A phenylalanine on a helix, with a run of other hydrophobic side chains nearby, is the landmark of this binding site. It belongs to a bacterial polymerase nucleotidyl transferase domain-containing protein, and the binder facing it is a nanobody. Every structure and binding effect here is computed rather than measured.

Target sequence: MAKIIKEKFLINKIILFGSYAYGNPNNNSDIDICIITNDEKRKLEIIREIRKFVIPFLKAPLDLLVYKVEEFKNRAEIKSTIEYKIKNEGILL

Starting nanobody: QVQLQESGGGLVQAGGSLRLSCAASGTVTNFFLSGWYRQAPGKEREFVATIIYLAPPNYADSVKGRFTISRDNAKNTVYLQMNSLKPEDTAVYYCAVLTLYGIIAEYWGQGTQVTVSS

Backbone model:
Amino acid sequence: MAKIIKEKFLINKIILFGSYAYGNPNNNSDIDICIITNDEKRKLEIIREIRKFVIPFLKAPLDLLVYKVEEFKNRAEIKSTIEYKIKNEGILL
Amino acid sequence: QVQLQESGGGLVQAGGSLRLSCAASGTVTNFFLSGWYRQAPGKEREFVATIIYLAPPNYADSVKGRFTISRDNAKNTVYLQMNSLKPEDTAVYYCAVLTLYGIIAEYWGQGTQVTVSS
Repeated sequence: MAKIIKEKFLINKIILFGSYAYGNPNNNSDIDICIITNDEKRKLEIIREIRKFVIPFLKAPLDLLVYKVEEFKNRAEIKSTIEYKIKNEGILL
Repeated sequence: QVQLQESGGGLVQAGGSLRLSCAASGTVTNFFLSGWYRQAPGKEREFVATIIYLAPPNYADSVKGRFTISRDNAKNTVYLQMNSLKPEDTAVYYCAVLTLYGIIAEYWGQGTQVTVSS
């Protein structure tokens, strides 16, 4: 049986990062997810909707970062940023 | 559209093992999260195990050390290896997947009965 949420987002990329991607996660580790999107909605609205859907299903702590496409591109060019690490070491889902 | 088909349930004596399979078919093959849940008669459905892509799995305390979830990406199949089974593990086991690409949806299988006799 499928439960479909009819609200759609223009999700361009989903990247797993943090200890689940390049470390040694434990029971207390957050699951770190980076979303890159061209969606028209404000980032906070996108975050709220994704968390509402995922948290009950996931049963683990979720850390969710959401970027617009150009924002992520610009930040990820700077070697010292978390976005650079996500782009270069994260696991594209 | 995603369809999930569970298999591998049955009757087993306490201390025994079963391996559940959940084969996914349809137009979406890149799932964000896959998991197993169970529901005993008269009880609420409870979390058993989840796995996100290739990340280390997460387990309910009651099954940790006895159950192992795994994923075969080539076969688009999620497994639950259940060892050291107890009568308390008796339930209908459901496979579920969550998509975030394109459309946000959760899909559930029909369930497979696991019965553990003393």

Numbering runs sequentially along each chain, with no antibody scheme. The landmark is target F57, initially contacted by binder L33, Y37, L98 and W108. Each variant is built from and compared with the working design, the best one so far.

## Variant 1: F32Y+L98R

Binder F32 in CDR1 rests on target I33, V54 and L93, while L98 in CDR3 meets target F53, V54 and F57. The variant ranks far lower, with no reliable binding position. Adding a hydroxyl and a charge to hydrophobic contacts is probably costly, though their effects cannot be separated.

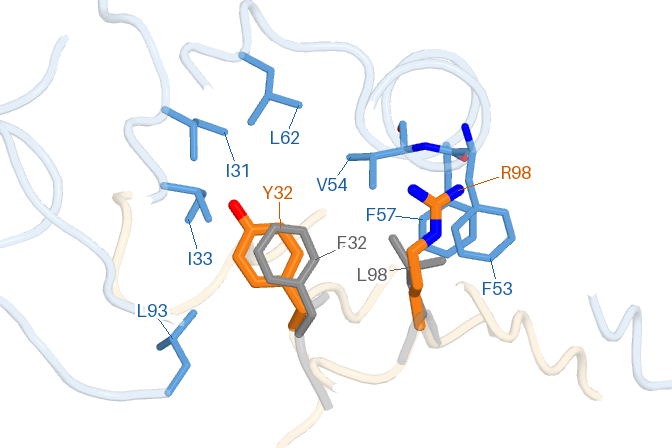
F32Y+L98R overlaid on the earlier pose near target I33, F53 and F57, with old side chains gray, new ones orange and target residues blue. These views use one predicted model apiece and draw its polar contacts as dashes; the description keeps to bonds found in a majority of the models.

## Variant 2: L54R+A55V

In CDR2, binder L54 has no steady partner and A55 touches target Y20. The pair is expected to enhance affinity and becomes the working design. Binder R54 reaches target I91, and V55 spans target L16, Y20 and I31. Fuller hydrophobic packing plausibly outweighs the contacts that binder I52 and P56 lose with target I31 and P25.

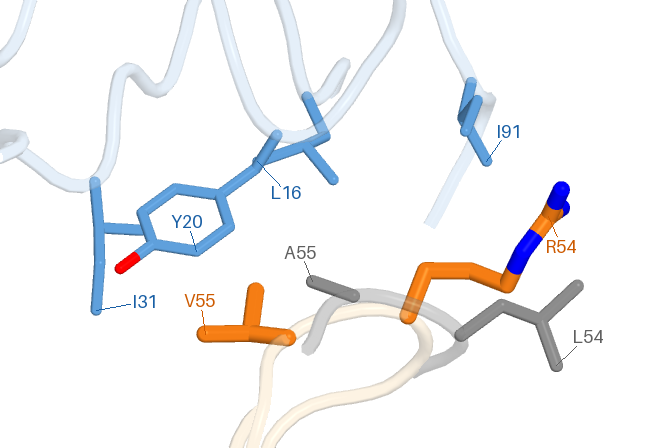
L54R+A55V beside target L16, Y20, I31 and I91.

## Variant 3: L100D+Y107I

Binder L100 lies against target I14, while Y107, also in CDR3, makes no lasting contact. The modelled interaction gets much weaker, and the nanobody's placement becomes uncertain. A carboxylate stranded against a nonpolar surface is the likelier cause.

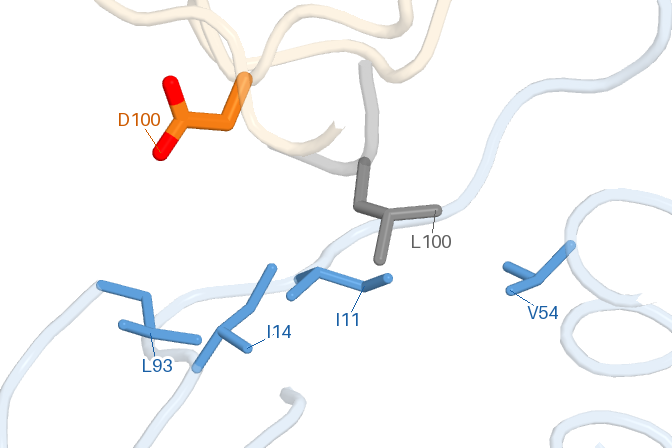
L100D overlaid on the earlier pose near target I11, I14, V54 and L93.

## Variant 4: Y101F+I103G

In CDR3, Y101 leans on target I14 and hydrogen-bonds to the backbone of I14 and L93. Binder I103 grazes target E7. The ranking hardly moves, so the working design stays. F101 loses those bonds and only brushes the target, but G103 makes a backbone hydrogen bond with target F9, and binder I104 gains target E49 and I50. Gains and losses may cancel.

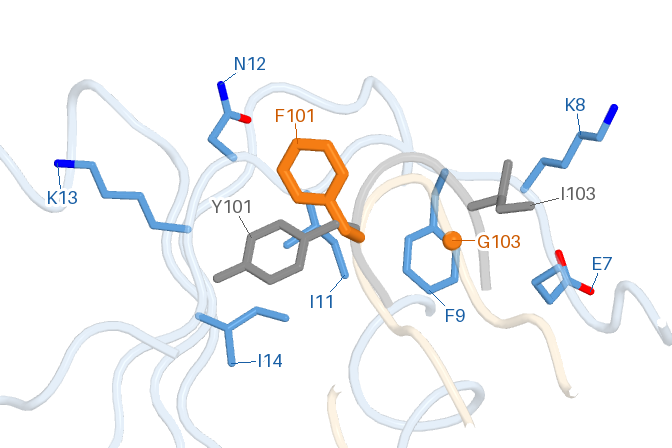
Y101F+I103G along target E7, F9, I11 and I14.

## Variant 5: P56M+Y101F

Binder P56 in CDR2 sits on target Y20, and Y101 bonds to the backbone of target I14 and L93. This combination ranks worse. M56 covers target L16, Y20 and I31, but binder V55 loses L16, and binder Y53 and R54 lose target I91. Methionine may crowd its neighbors, while F101 keeps its I14 packing without the hydrogen bonds.

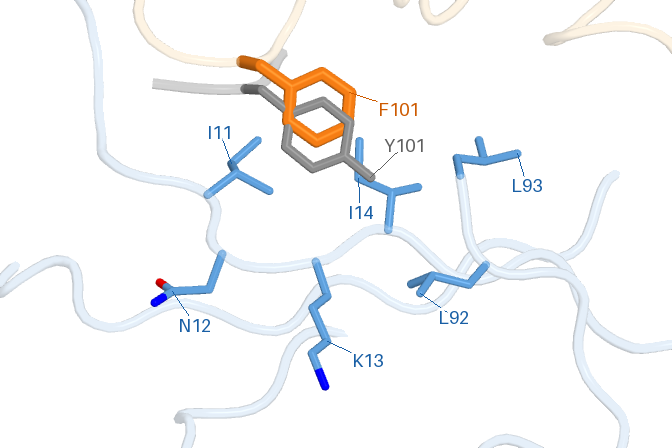
Y101F near target I14, L92 and L93.

## Variant 6: I103L+Y107R

Both CDR3 positions are peripheral: I103 skims target E7, and Y107 has no stable partner. The pair is expected to reduce affinity sharply, and no dependable complex emerges. The old contacts do not explain so large a drop.

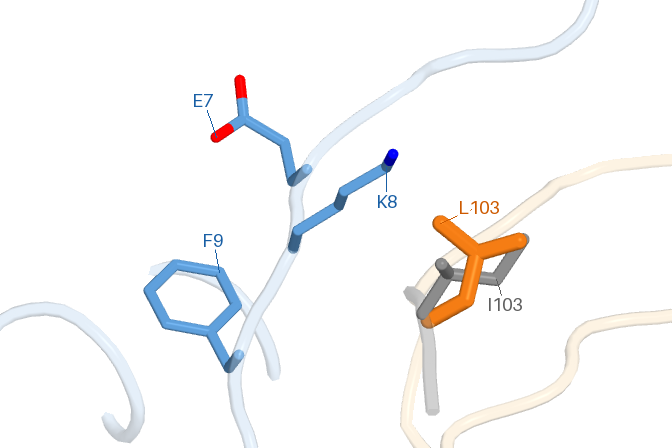
I103L beside target E7, K8 and F9.

## Variant 7: Y101I+I103N

Isoleucine replaces the tyrosine bonded to target I14 and L93, and asparagine replaces the isoleucine near target E7. Predicted affinity is essentially unchanged, and neither is kept. I101 nestles against target K13 and I14, while N103 brushes target E7 and K8. Aliphatic packing may stand in for the tyrosine's bonds.

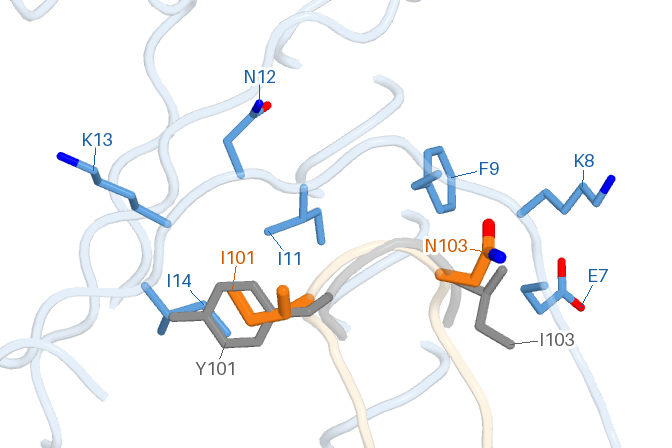
Y101I+I103N near target E7, K8, K13 and I14.

## Variant 8: L33Y+E106D

Binder L33 in CDR1 contacts target F57 and L58, and E106 in CDR3 also lies against F57. The result ranks far worse and cannot be placed reliably. Tyrosine may be too bulky beside F57, or aspartate too short to reach it.

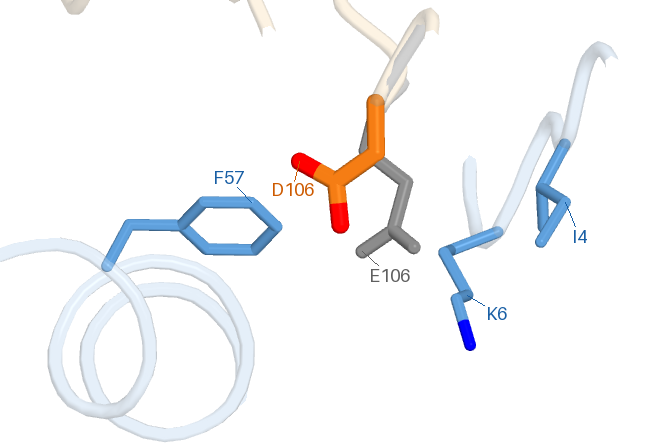
E106D overlaid on the earlier pose near target I4, K6 and F57.

## Variant 9: A105V+E106W

Two CDR3 neighbors grow: A105, which just reaches target I4, and E106, which rests on target F57. The modelled interaction becomes far weaker, with no clear binding geometry. Crowding is one possibility. Since both variants that replace E106 fare badly, the glutamate itself may also matter.

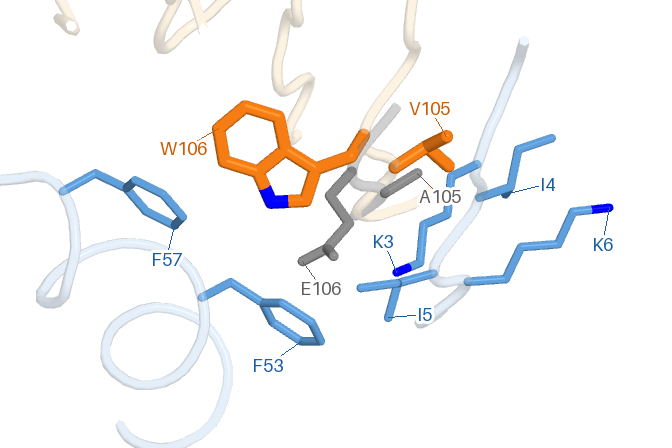
A105V+E106W near target I4, F53 and F57.

## Variant 10: R54V+L100R

Binder R54 touches target I91, and binder L100 touches target I14. Replacing both ranks much lower and leaves the pose unresolved. Either charge at position 100 has now accompanied a large loss, suggesting a need for a nonpolar side chain, though R54V may contribute.

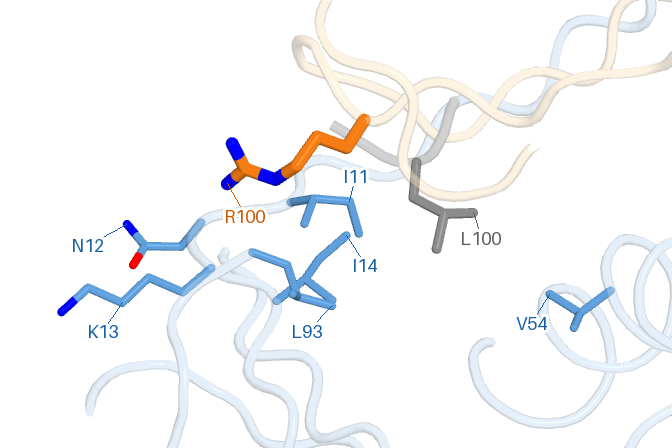
L100R among target I11, I14, V54 and L93.

## Variant 11: T50N+G102P

T50 in CDR2 lightly touches target F57 and L58, and G102 in CDR3 grazes target F9. These substitutions are expected to reduce affinity. N50 hydrogen-bonds to the F57 backbone, but binder Y37 loses its own bond there, and binder F32 and I52 lose target I14 and L58, respectively. The new bond looks like a mere trade, and proline may constrain CDR3.

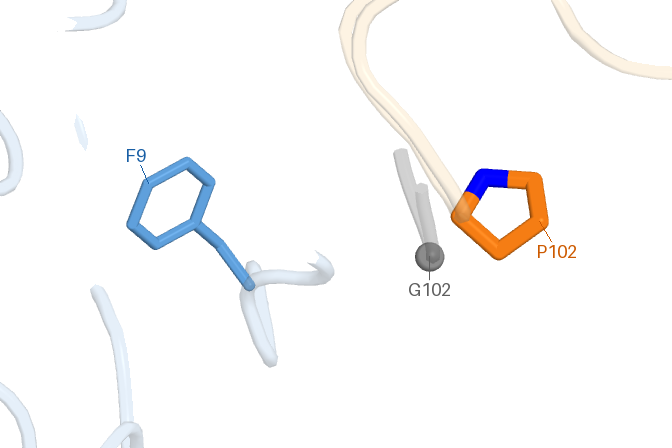
G102P next to target F9.

## Variant 12: Y53K+I104L

Binder Y53 in CDR2 covers target I91 and L93, while I104 in CDR3 contacts target F9 and F53. The modelled interaction gets stronger, making this the working design. Binder K53 retains only L93. L104 keeps both aromatic partners and adds a backbone hydrogen bond with target K6, perhaps because leucine, which branches farther from the backbone, lets the loop settle differently.

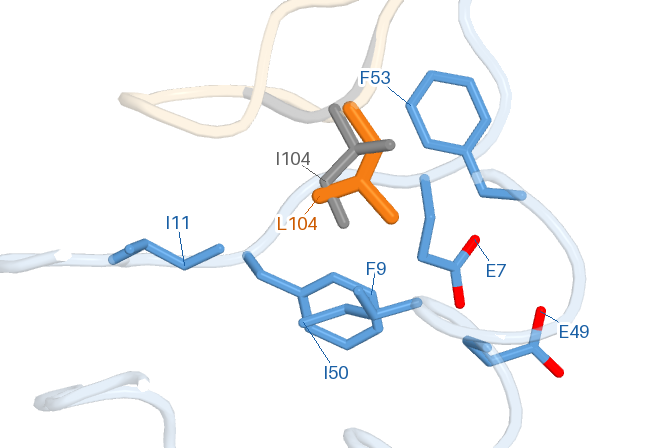
I104L among target F9, E49, I50 and F53.

## Variant 13: L98I+A105D

Binder L98 sits against target F53, V54 and F57, while A105 skims target I4, I5 and F53. The variant ranks lower. D105 forms salt bridges with target K3 and K6, but I98 misses V54, binder L100 loses target F53, and L104 loses its backbone bond. The ion pairs apparently cannot repay the disturbed packing.

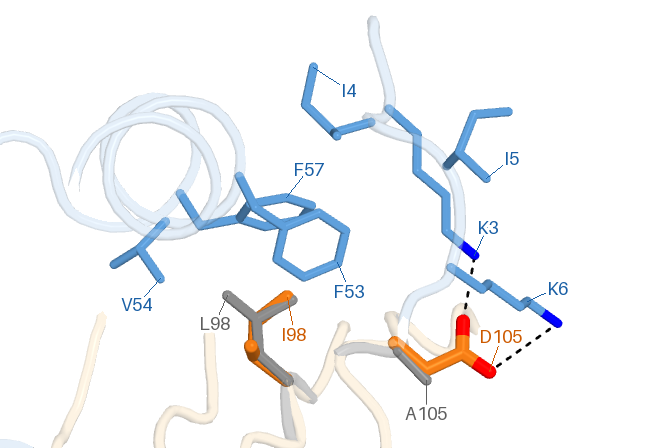
L98I+A105D near target K3, K6, F53, V54 and F57.

## Variant 14: T99R+A105R

In CDR3, T99 grazes target F53, and A105 lies loosely by target I4, I5 and F53. The double arginine ranks higher and is carried forward. Both new side chains merely brush F53, and binder L104 loses its bond to target K6, so that bond appears dispensable. Direct contacts do not explain the gain.

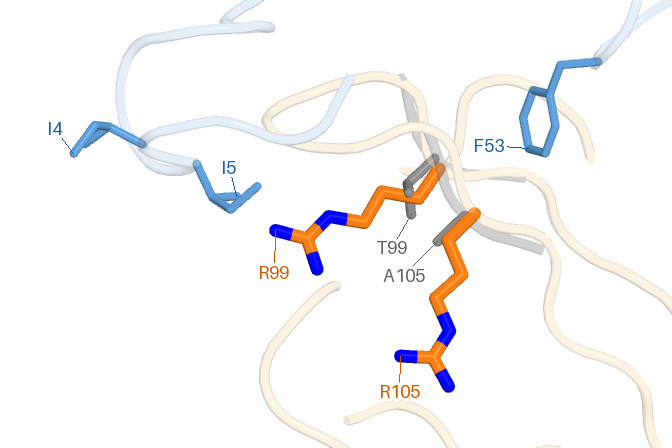
T99R+A105R beside target I4, I5 and F53.

## Variant 15: R54V+R105M

Binder R54 rests on target I91, and R105 has slight contact with target F53. Exchanging both for nonpolar residues is expected to reduce affinity greatly. The replacements keep the same partners, although binder Y101 loses its bond to target I14. That alone seems too little, so the lost positive charge may matter.

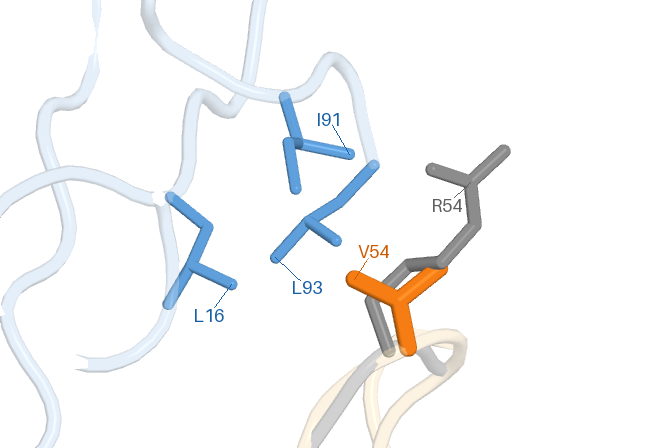
Binder R54V near target L16, I91 and L93.

## Variant 16: N58I+L104Y

N58 in CDR2 hydrogen-bonds to the backbone of target K59, and binder L104 fits among target F9, E49, I50 and F53. The modelled interaction weakens. Binder I58 touches K59 without the bond, while Y104 bonds to the F9 and E49 backbones but leaves F53. The pose shifts, perhaps to accommodate the ring, and binder T50 replaces Y37 in bonding to target F57.

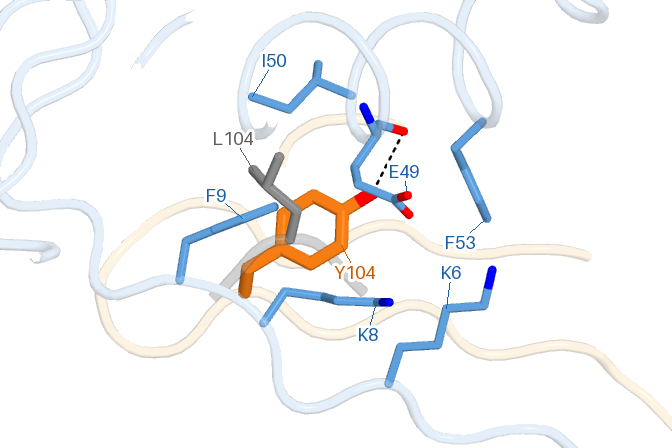
L104Y near target F9, E49, I50 and F53, with the old binder overlaid on the new pose.

## Variant 17: L104M+R105K

Binder L104 contacts target F9, E49, I50 and F53, with R105 at the edge of F53. This variant ranks about level, leaving the working design in place. M104 keeps all those partners except F9, and K105 still grazes F53. Preserving a flexible hydrophobe and a positive charge seems sufficient.

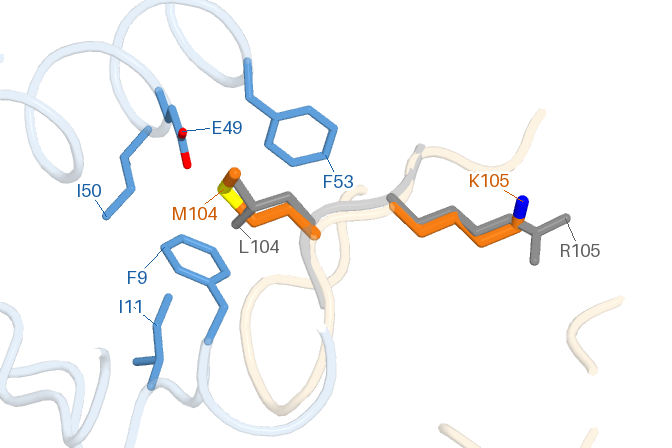
L104M+R105K beside target F9, E49, I50 and F53.

## Variant 18: K53F+L104I

Binder K53 lies on target L93, and L104 sits among target F9, E49, I50 and F53. The pair ranks far worse. The new phenylalanine keeps L93, while I104 trades target E49 for I11. Binder L98 also loses target F57, and Y101 its bond to target I14. This nearly reverses variant 12, again suggesting a preference for lysine at 53, leucine at 104, or both.

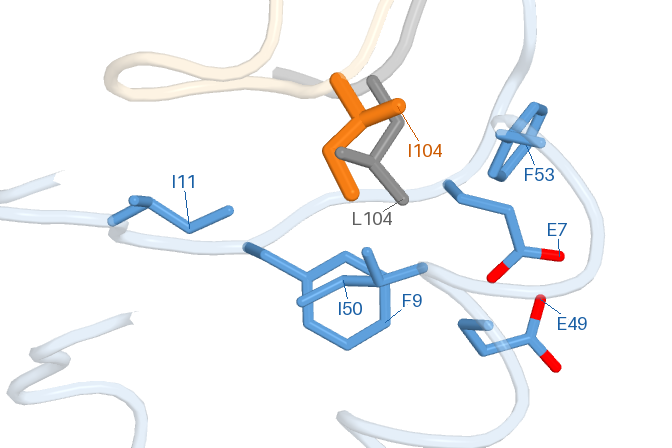
L104I among target F9, I11, I50 and F53.

## The final design and what the target wants

The best design is variant 14, carrying Y53K+L54R+A55V+T99R+I104L+A105R. It ranks far higher than the start, and its interface is predicted with confidence.

Final sequence: QVQLQESGGGLVQAGGSLRLSCAASGTVTNFFLSGWYRQAPGKEREFVATIIKRVPPNYADSVKGRFTISRDNAKNTVYLQMNSLKPEDTAVYYCAVLRLYGILREYWGQGTQVTVSS

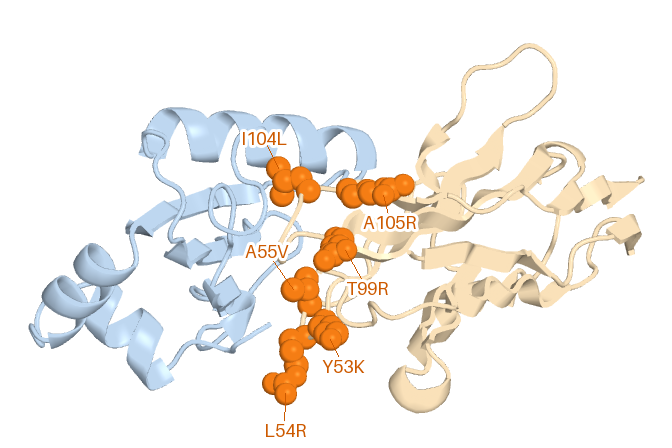
The whole final complex, with the target pale blue, the binder pale orange and side chains that differ from the start as orange spheres.

The predictions favor a closely fitted hydrophobic center. Binder F32, L98 and L100 together cover target I14, F53 and V54, while binder Y37, A96, L98, E106 and W108 surround target F57, and binder L33 meets neighboring L58. Binder Y37, N58 and Y101 add hydrogen bonds to the target backbone, though 101 can tolerate nonpolar replacements alongside changes at 103.

Around that center, they favor valine at binder position 55 against target L16, Y20 and I31, leucine or methionine at 104, and long, positively charged side chains at binder positions 53, 54, 99 and 105. Because substitutions come in pairs, these individual preferences remain inferences.

The predictions argue against charge at binder positions 98 and 100, extra bulk at 33 and 56, and replacing R54, E106 or Y107. They also give little reason to accept a new salt bridge or hydrogen bond that comes at the expense of central packing.